Designing a minibinder for ribosomal protein uL24

The target is large ribosomal subunit protein uL24 from Chlamydiia.

Target sequence: MNIKSIKRKRHFQADGSKKVRKGDEVMAISGNFNGEIGKVLSVDGPKVVVQGINLRTKHVKRSQLNSQGSMVKHEMPIHVSNVRVCVNGKPVKLKTRVNDKGDRELYFMDGETAVFYRKK

Starting binder: SRLEEIMEELERMQDAMPDFLDHLWENAMDIAVDMRRGGSSRDIRRDIRKLMRFIERKERGQSHEYQEQLRMLKRILRKLMRLQ

Modelled complex:
């Protein structure tokens, strides 16, 4: 039996998300960006970078690869607690359940119906 | 089993968790799942203590707004620790 979890100490971070990953569609639910929707570009601990949200203008010196000038915009990280996953443009509350095989699944409620989102 | 009863308790409280505390609930469930899979008792105890300390810091940093939810999580973590 190949037991990967025995090969290293589990590094546990109490402040982080298990529900949001790169590629998810999310909505900002607080702050100056409330209501804005974008695709998650990256996740680093409790912080996420979301396409088109929390843009900051940054001074970039001219280089051979960047001839367009000195100012570009890029997304700055936001705390994962300030976003909510979207399905079909609507924010949903993802919930965790344990299925019959013991695996964790993410789901959300659409009215009274539990809708599978993804396996964790 | 006792562990499954605690996990059901966690699932029932999920709706009471405000969005900004959801990550604490997720971490508690992650620990319970690791226990169900037979994870290392040393790692599980360490993770419970770490999460407990984080919750206690949140309690001191909050007014009274979400103290009940934090207390519920702490109670669940104590139940999990007793199984170790």
């Amino acid at each position: 039996m190949n037991i990967k979890s025995i090969k290293r100490k589990r590094h546990f971070q109490a402040d982080g998300s298990k529900k949001v990953r790169k590629g998810d569609e999310v909505m900002a639910i607080s702050g100056n960006f409330n209501g804005e929707i974008g695709k998650v570009l990256s996740v680093d601990g409790p912080k996420v970078v979301v396409q088109g949200i929390n843009l900051r203008t940054k001074h970039v010196k001219r280089s051979q690869l960047n001839s367009q000038g000195s100012m570009v915009k890029h997304e700055m990280p936001i705390h994962v607690s300030n976003v909510r996953v979207c399905v079909n443009g609507k924010p949903v509350k993802l919930k965790t359940r344990v299925n019959d095989k013991g695996d964790r699944e993410l789901y959300f409620m659409d009215g009274e119906t539990a809708v599978f989102y993804r396996k964790k | 089993s006792r562990l499954e009863e605690i996990m059901e308790e966690l699932e029932r409280m999920q709706d009471a968790m405000p969005d900004f505390l959801d990550h604490l609930w997720e971490n508690a469930m992650d620990i319970a799942v690791d226990m169900r899979r037979g994870g290392s008792s040393r790692d599980i105890r360490r993770d419970i203590r770490k999460l407990m300390r984080f919750i206690e810091r949140k309690e001191r940093g909050q007014s009274h707004e979400y103290q009940e939810q934090l207390r519920m999580l702490k109670r669940i973590l104590r139940k999990l620790m007793r199984l170790q």

Every structure and binding outcome here is a computer prediction, not a measurement.

1. What does mutating the binder's aspartate 47 to glutamate do? The candidate ranks level with the starting design, which remains the baseline. Asp47 rests against the target's Phe12, while the longer Glu47 only grazes it, at no apparent cost.

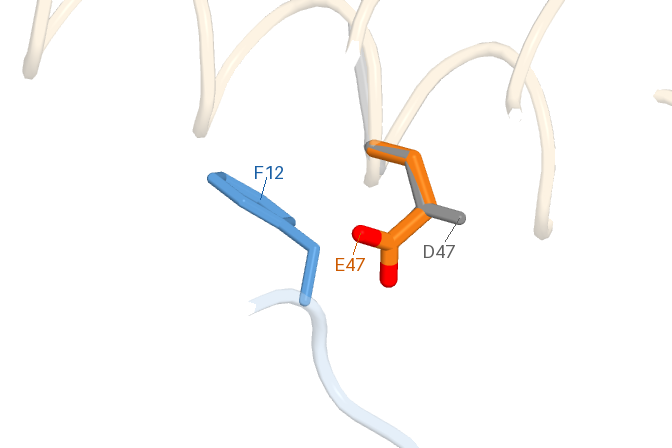
Aspartate 47 to glutamate by target Phe12, with the old binder overlaid on the new pose, the old side chain gray, the new orange and target residues blue. The close-ups each come from a single predicted structure, whose polar contacts are dashed; only those that persist from model to model count as bonds in the text.

2. How about glutamine 14 to alanine with arginine 46 to lysine? The pair underperforms in silico, yields no reliable pose and is dropped. Gln14 lies against the target's Lys95 and hydrogen-bonds to its Thr96 backbone, whereas Arg46 only brushes target Lys9. Losing that bond is the likelier cause, though neither mutation is isolated here.

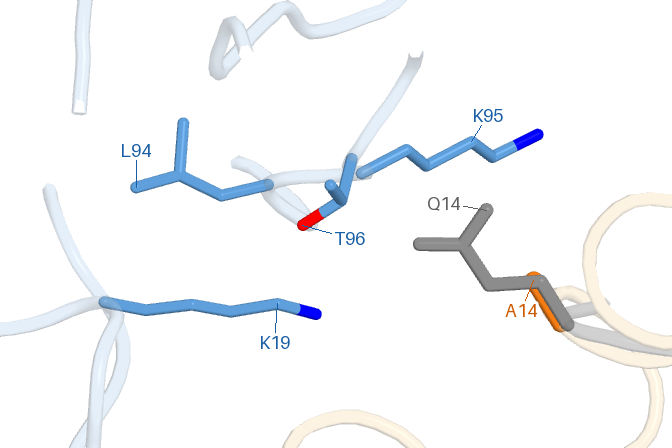
Glutamine 14 to alanine, overlaid on the earlier pose, near target Lys95 and Thr96.

3. What happens with arginine 37 to lysine? Predicted binding is essentially unchanged, so the baseline stays. Both side chains form a salt bridge with the target's Asp103. Lysine avoids arginine's close approach to the positive target Arg104, but gains nothing evident by it.

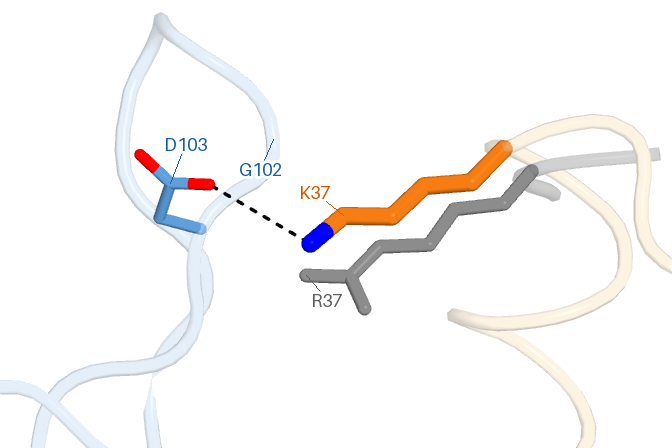
Arginine 37 to lysine beside target Gly102 and Asp103.

4. And glutamate 26 to arginine with arginine 37 to glutamine? This candidate ranks lower, with no dependable pose, and is set aside. Glu26 pairs with the target's Lys19 and Lys120, which would probably repel an arginine. Neutral Gln37 also cannot keep the salt bridge to target Asp103.

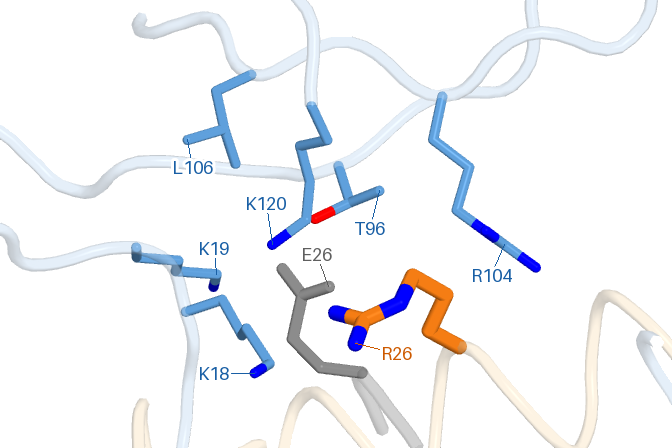
Glutamate 26 to arginine near target Lys18, Lys19 and Lys120.

5. What comes of methionine 7 to isoleucine, methionine 13 to isoleucine and histidine 23 to glycine? The trio is predicted to bind more tightly and becomes the baseline. Neither isoleucine makes lasting target contact. His23 leaned on the target's Asp15, whereas Gly23 forms a backbone-to-backbone hydrogen bond with its Gly16, and binder Leu24 now meets target Ala14. Removing the side chain may let this loop approach the binder's second helix, but the three mutations share the credit.

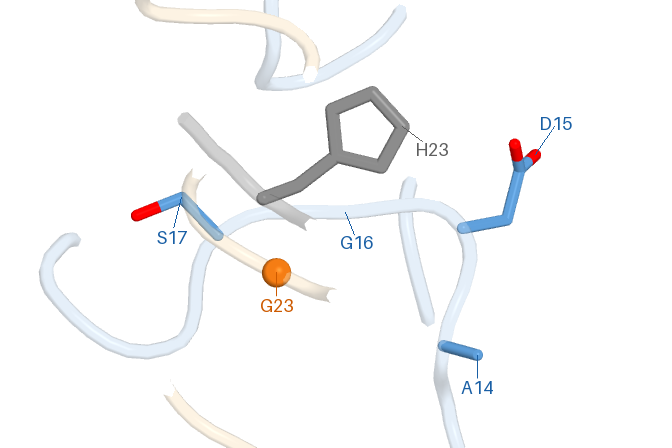
Histidine 23 to glycine beside target Ala14, Asp15, Gly16 and Ser17.

6. How does arginine 36 to methionine fare? It outperforms the baseline in silico and is carried forward. Arg36 only skimmed the target's Val98 and Gly102, while Met36 settles against Gly102. A flexible, uncharged side chain plausibly fits better here, and it removes a positive charge facing a strongly basic target.

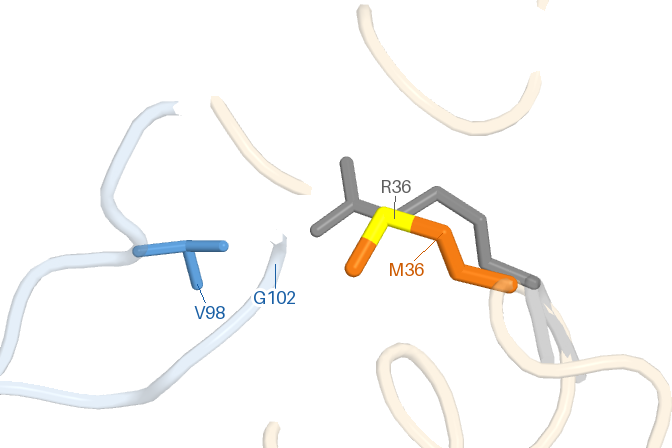
Arginine 36 to methionine near target Val98 and Gly102.

7. What about aspartate 19 to leucine? Binding is predicted to be far weaker, and the mutation is discarded. Leu19 still touches the target's Ser81 but loses aspartate's salt bridges to target Arg84 and Lys93. The two side chains are broadly similar in shape, so charge is probably what counts.

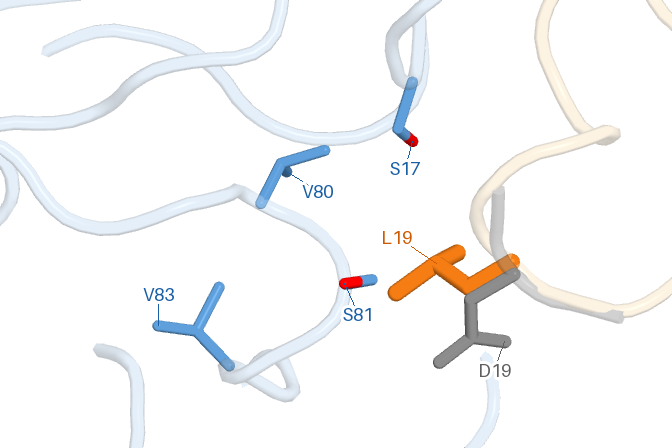
Aspartate 19 to leucine, with the old binder overlaid on the new pose, near target Ser17, Val80, Ser81 and Val83.

8. Where do aspartate 22 to glutamate and glutamate 26 to glutamine lead? The candidate ranks far lower, has no trustworthy pose and is not kept. In the baseline, both acids form salt bridges with the target's Lys19, and Glu26 also hydrogen-bonds to its Ser17 and Lys18. Lengthening one acid while neutralizing the other may unsettle this network.

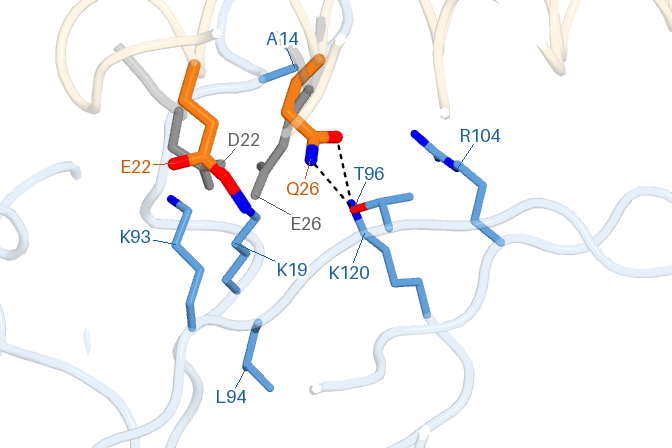
Aspartate 22 to glutamate and glutamate 26 to glutamine, with target residues including Lys19, Arg104 and Lys120.

9. Does lysine 58 to arginine change anything? The ranking hardly moves, and Lys58 stays. The lysine has no persistent target contact, and arginine only just reaches the target's Asp15, suggesting a peripheral position.

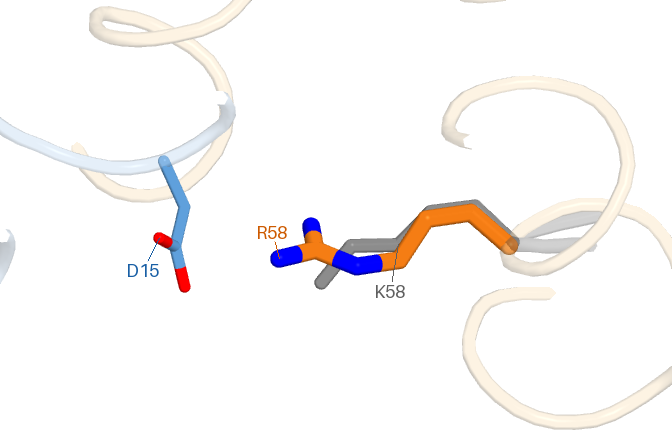
Lysine 58 to arginine near target Asp15.

10. What follows from glutamate 11 to glutamine, leucine 51 to methionine and phenylalanine 54 to glycine? The combination underperforms badly in silico and is dropped. Gln11 loses glutamate's hydrogen bond to the target's Val98 backbone, and Gly54 gives up phenylalanine's contact with target Ala14. Met51 keeps leucine's contact with target Phe12. Either loss could matter, and glycine may also loosen the third helix.

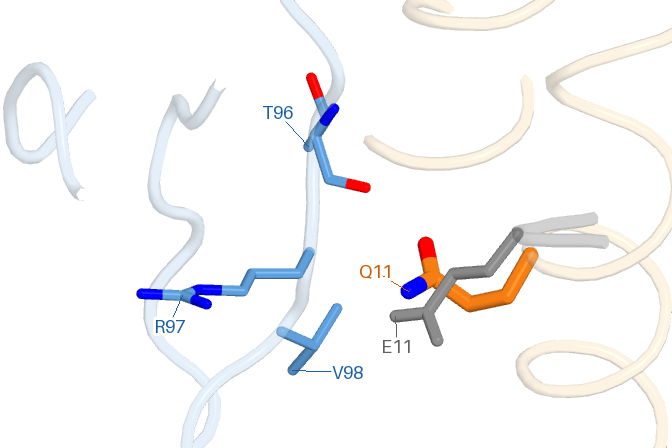
Glutamate 11 to glutamine beside target Thr96, Arg97 and Val98.

11. And glutamate 11 to glutamine paired with aspartate 22 to glutamine? This candidate is predicted to bind more weakly, so the baseline holds. Gln11 lies along the target's Arg97 but again lacks the bond to its Val98. Gln22 trades a salt bridge with target Lys19 for a hydrogen bond, and binder Asp19 loses its bridge to target Lys93. Shedding two negative charges probably hurts against so basic a surface.

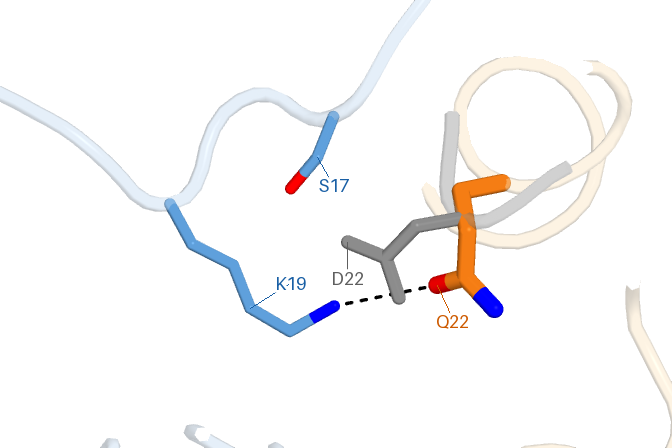
Aspartate 22 to glutamine beside target Ser17 and Lys19.

12. What is the effect of serine 41 to proline? The candidate ranks about the same and is not adopted. Neither residue engages the target, and the position is near the start of the third helix, where proline is often tolerated.

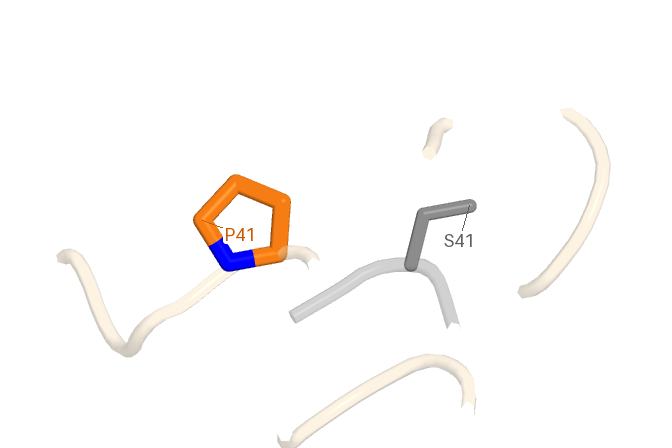
Serine 41 to proline, with no target residue close enough to draw.

13. How do glutamate 26 to aspartate and asparagine 27 to phenylalanine perform? They rank far below the baseline and are both dropped. The shorter Asp26 pairs with the target's Lys120 but loses glutamate's contacts with its Ser17, Lys18 and Lys19. Phe27 still touches target Phe12 but cannot make asparagine's hydrogen bond to the target's Gln13 backbone. Either lost connection to this loop could be responsible.

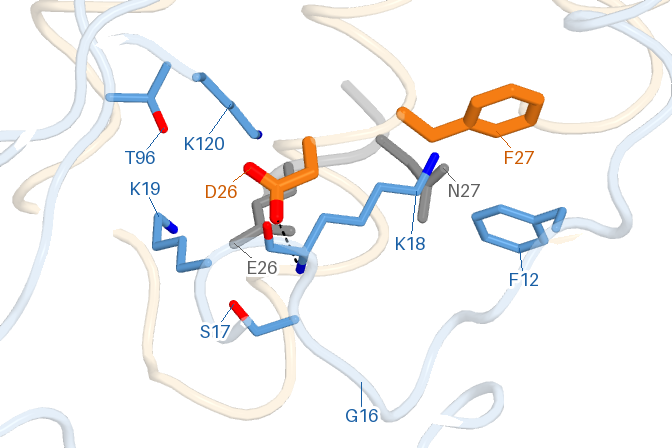
Glutamate 26 to aspartate and asparagine 27 to phenylalanine, with target residues including Phe12, Lys18, Lys19 and Lys120.

14. What does glutamine 14 to methionine do alone? It is predicted to bind far more weakly, with no convincing pose, and Gln14 stays. Methionine is similar in size but lacks the amide that hydrogen-bonds to the target's Lys19 and Thr96 backbone. As the earlier alanine candidate suggested, this position seems to need those polar atoms.

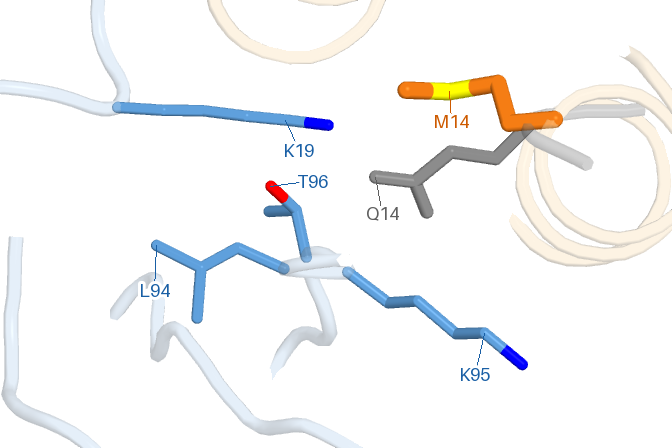
Glutamine 14 to methionine near target Lys19, Leu94, Lys95 and Thr96.

15. What about methionine 29 to phenylalanine? The candidate ranks higher and takes over as the baseline. Met29 contacted only the target's Val98, while the ring spans its Thr96, Arg97 and Val98, likely covering that strand better. Binder Asp34 and Asp47 also gain salt bridges to target Arg10, although binder Glu26 loses its bridge to target Lys19.

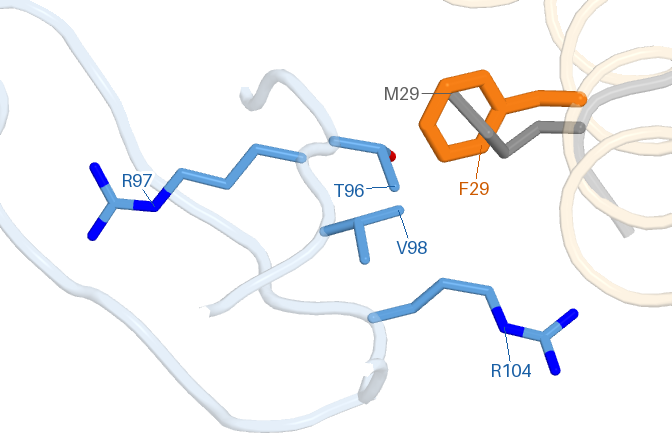
Methionine 29 to phenylalanine with target Thr96, Arg97, Val98 and Arg104.

16. How do glutamate 4 to tryptophan and phenylalanine 20 to histidine fare? Together they outperform the baseline in silico, and both are kept. Glu4 had no stable target contact, but Trp4 reaches the target's Val98. His20, like the phenylalanine, only grazes target Ser81. The new hydrophobic contact is the more visible explanation, though it is not tested separately.

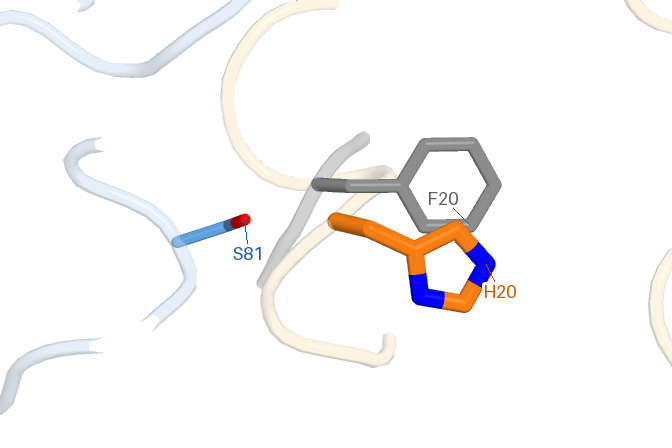
Phenylalanine 20 to histidine near target Ser81.

17. What results from aspartate 19 to glutamate, glutamate 26 to proline and phenylalanine 29 to isoleucine? Predicted binding is much weaker, and none is retained. Glu19 keeps the salt bridge to the target's Arg84 but not to its Lys93. Pro26 loses glutamate's hold on target Ser17, Lys18 and Lys120 and may distort the helix. Ile29 only skims the strand that phenylalanine covered. All three could contribute.

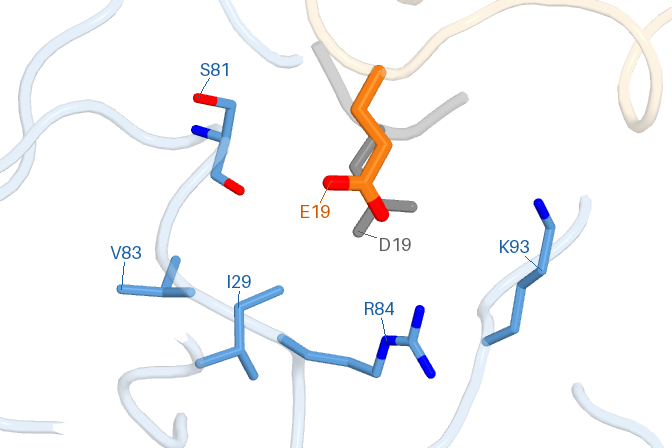
Aspartate 19 to glutamate near target Ser81, Arg84 and Lys93.

18. What about arginine 57 to lysine with glutamate 65 to arginine? The candidate ties roughly with the baseline, which stands. Neither position holds a target contact before or after, which probably explains the indifference.

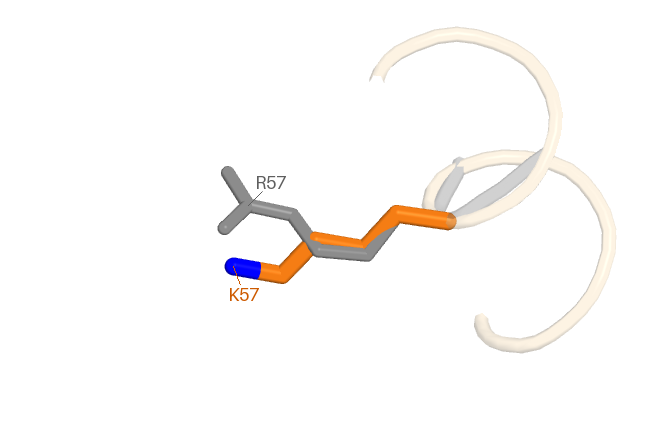
Arginine 57 to lysine, with no target residue close enough to draw.

The best design is candidate 16, carrying Trp4, Ile7, Ile13, His20, Gly23, Phe29 and Met36. It ranks far above the starting binder, and its interface is predicted with confidence.

Final binder: SRLWEIIEELERIQDAMPDHLDGLWENAFDIAVDMMRGGSSRDIRRDIRKLMRFIERKERGQSHEYQEQLRMLKRILRKLMRLQ

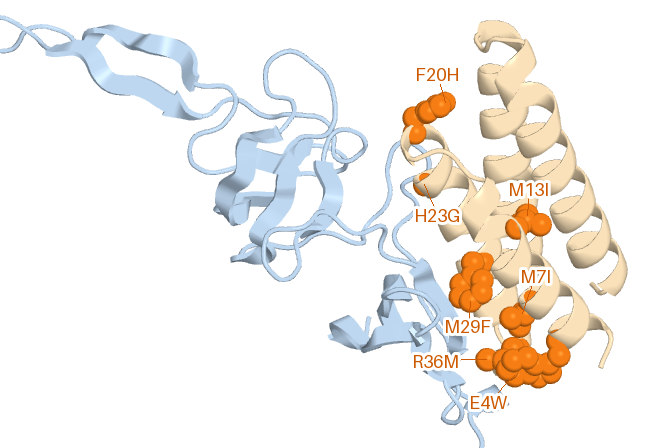
The final complex, with the target pale blue, the binder pale orange and side chains that differ from the start as orange spheres.

For this basic target, the predictions favor well-placed acids along the binder's second helix. Asp19, which pairs with target Arg84 and Lys93, has the clearest support. Asp22, Glu26, Asp30 and Asp34 engage the target's Lys19, Lys120, Lys18, Arg104 and Arg10. Every candidate that replaces Glu26 ranks lower, though always alongside other mutations.

They also favor side chains that hydrogen-bond to the target's backbone, above all Gln14, and more tentatively Glu11 and Asn27. Nonpolar bulk suits the patch from target Thr96 to Gly102, with an aromatic ring at binder position 29, methionine at 36 and perhaps tryptophan at 4. Across the interface, binder Leu51 and Phe54 cover target Phe12 and Ala14, and glycine at binder position 23 may leave useful room for that loop.

The changes to avoid are nonpolar replacements for Gln14 or Asp19 and, less certainly, neutralizing or reversing the other interface acids. The substitutions tried at binder positions 41, 47, 57, 58 and 65, and lysine at 37, make little predicted difference.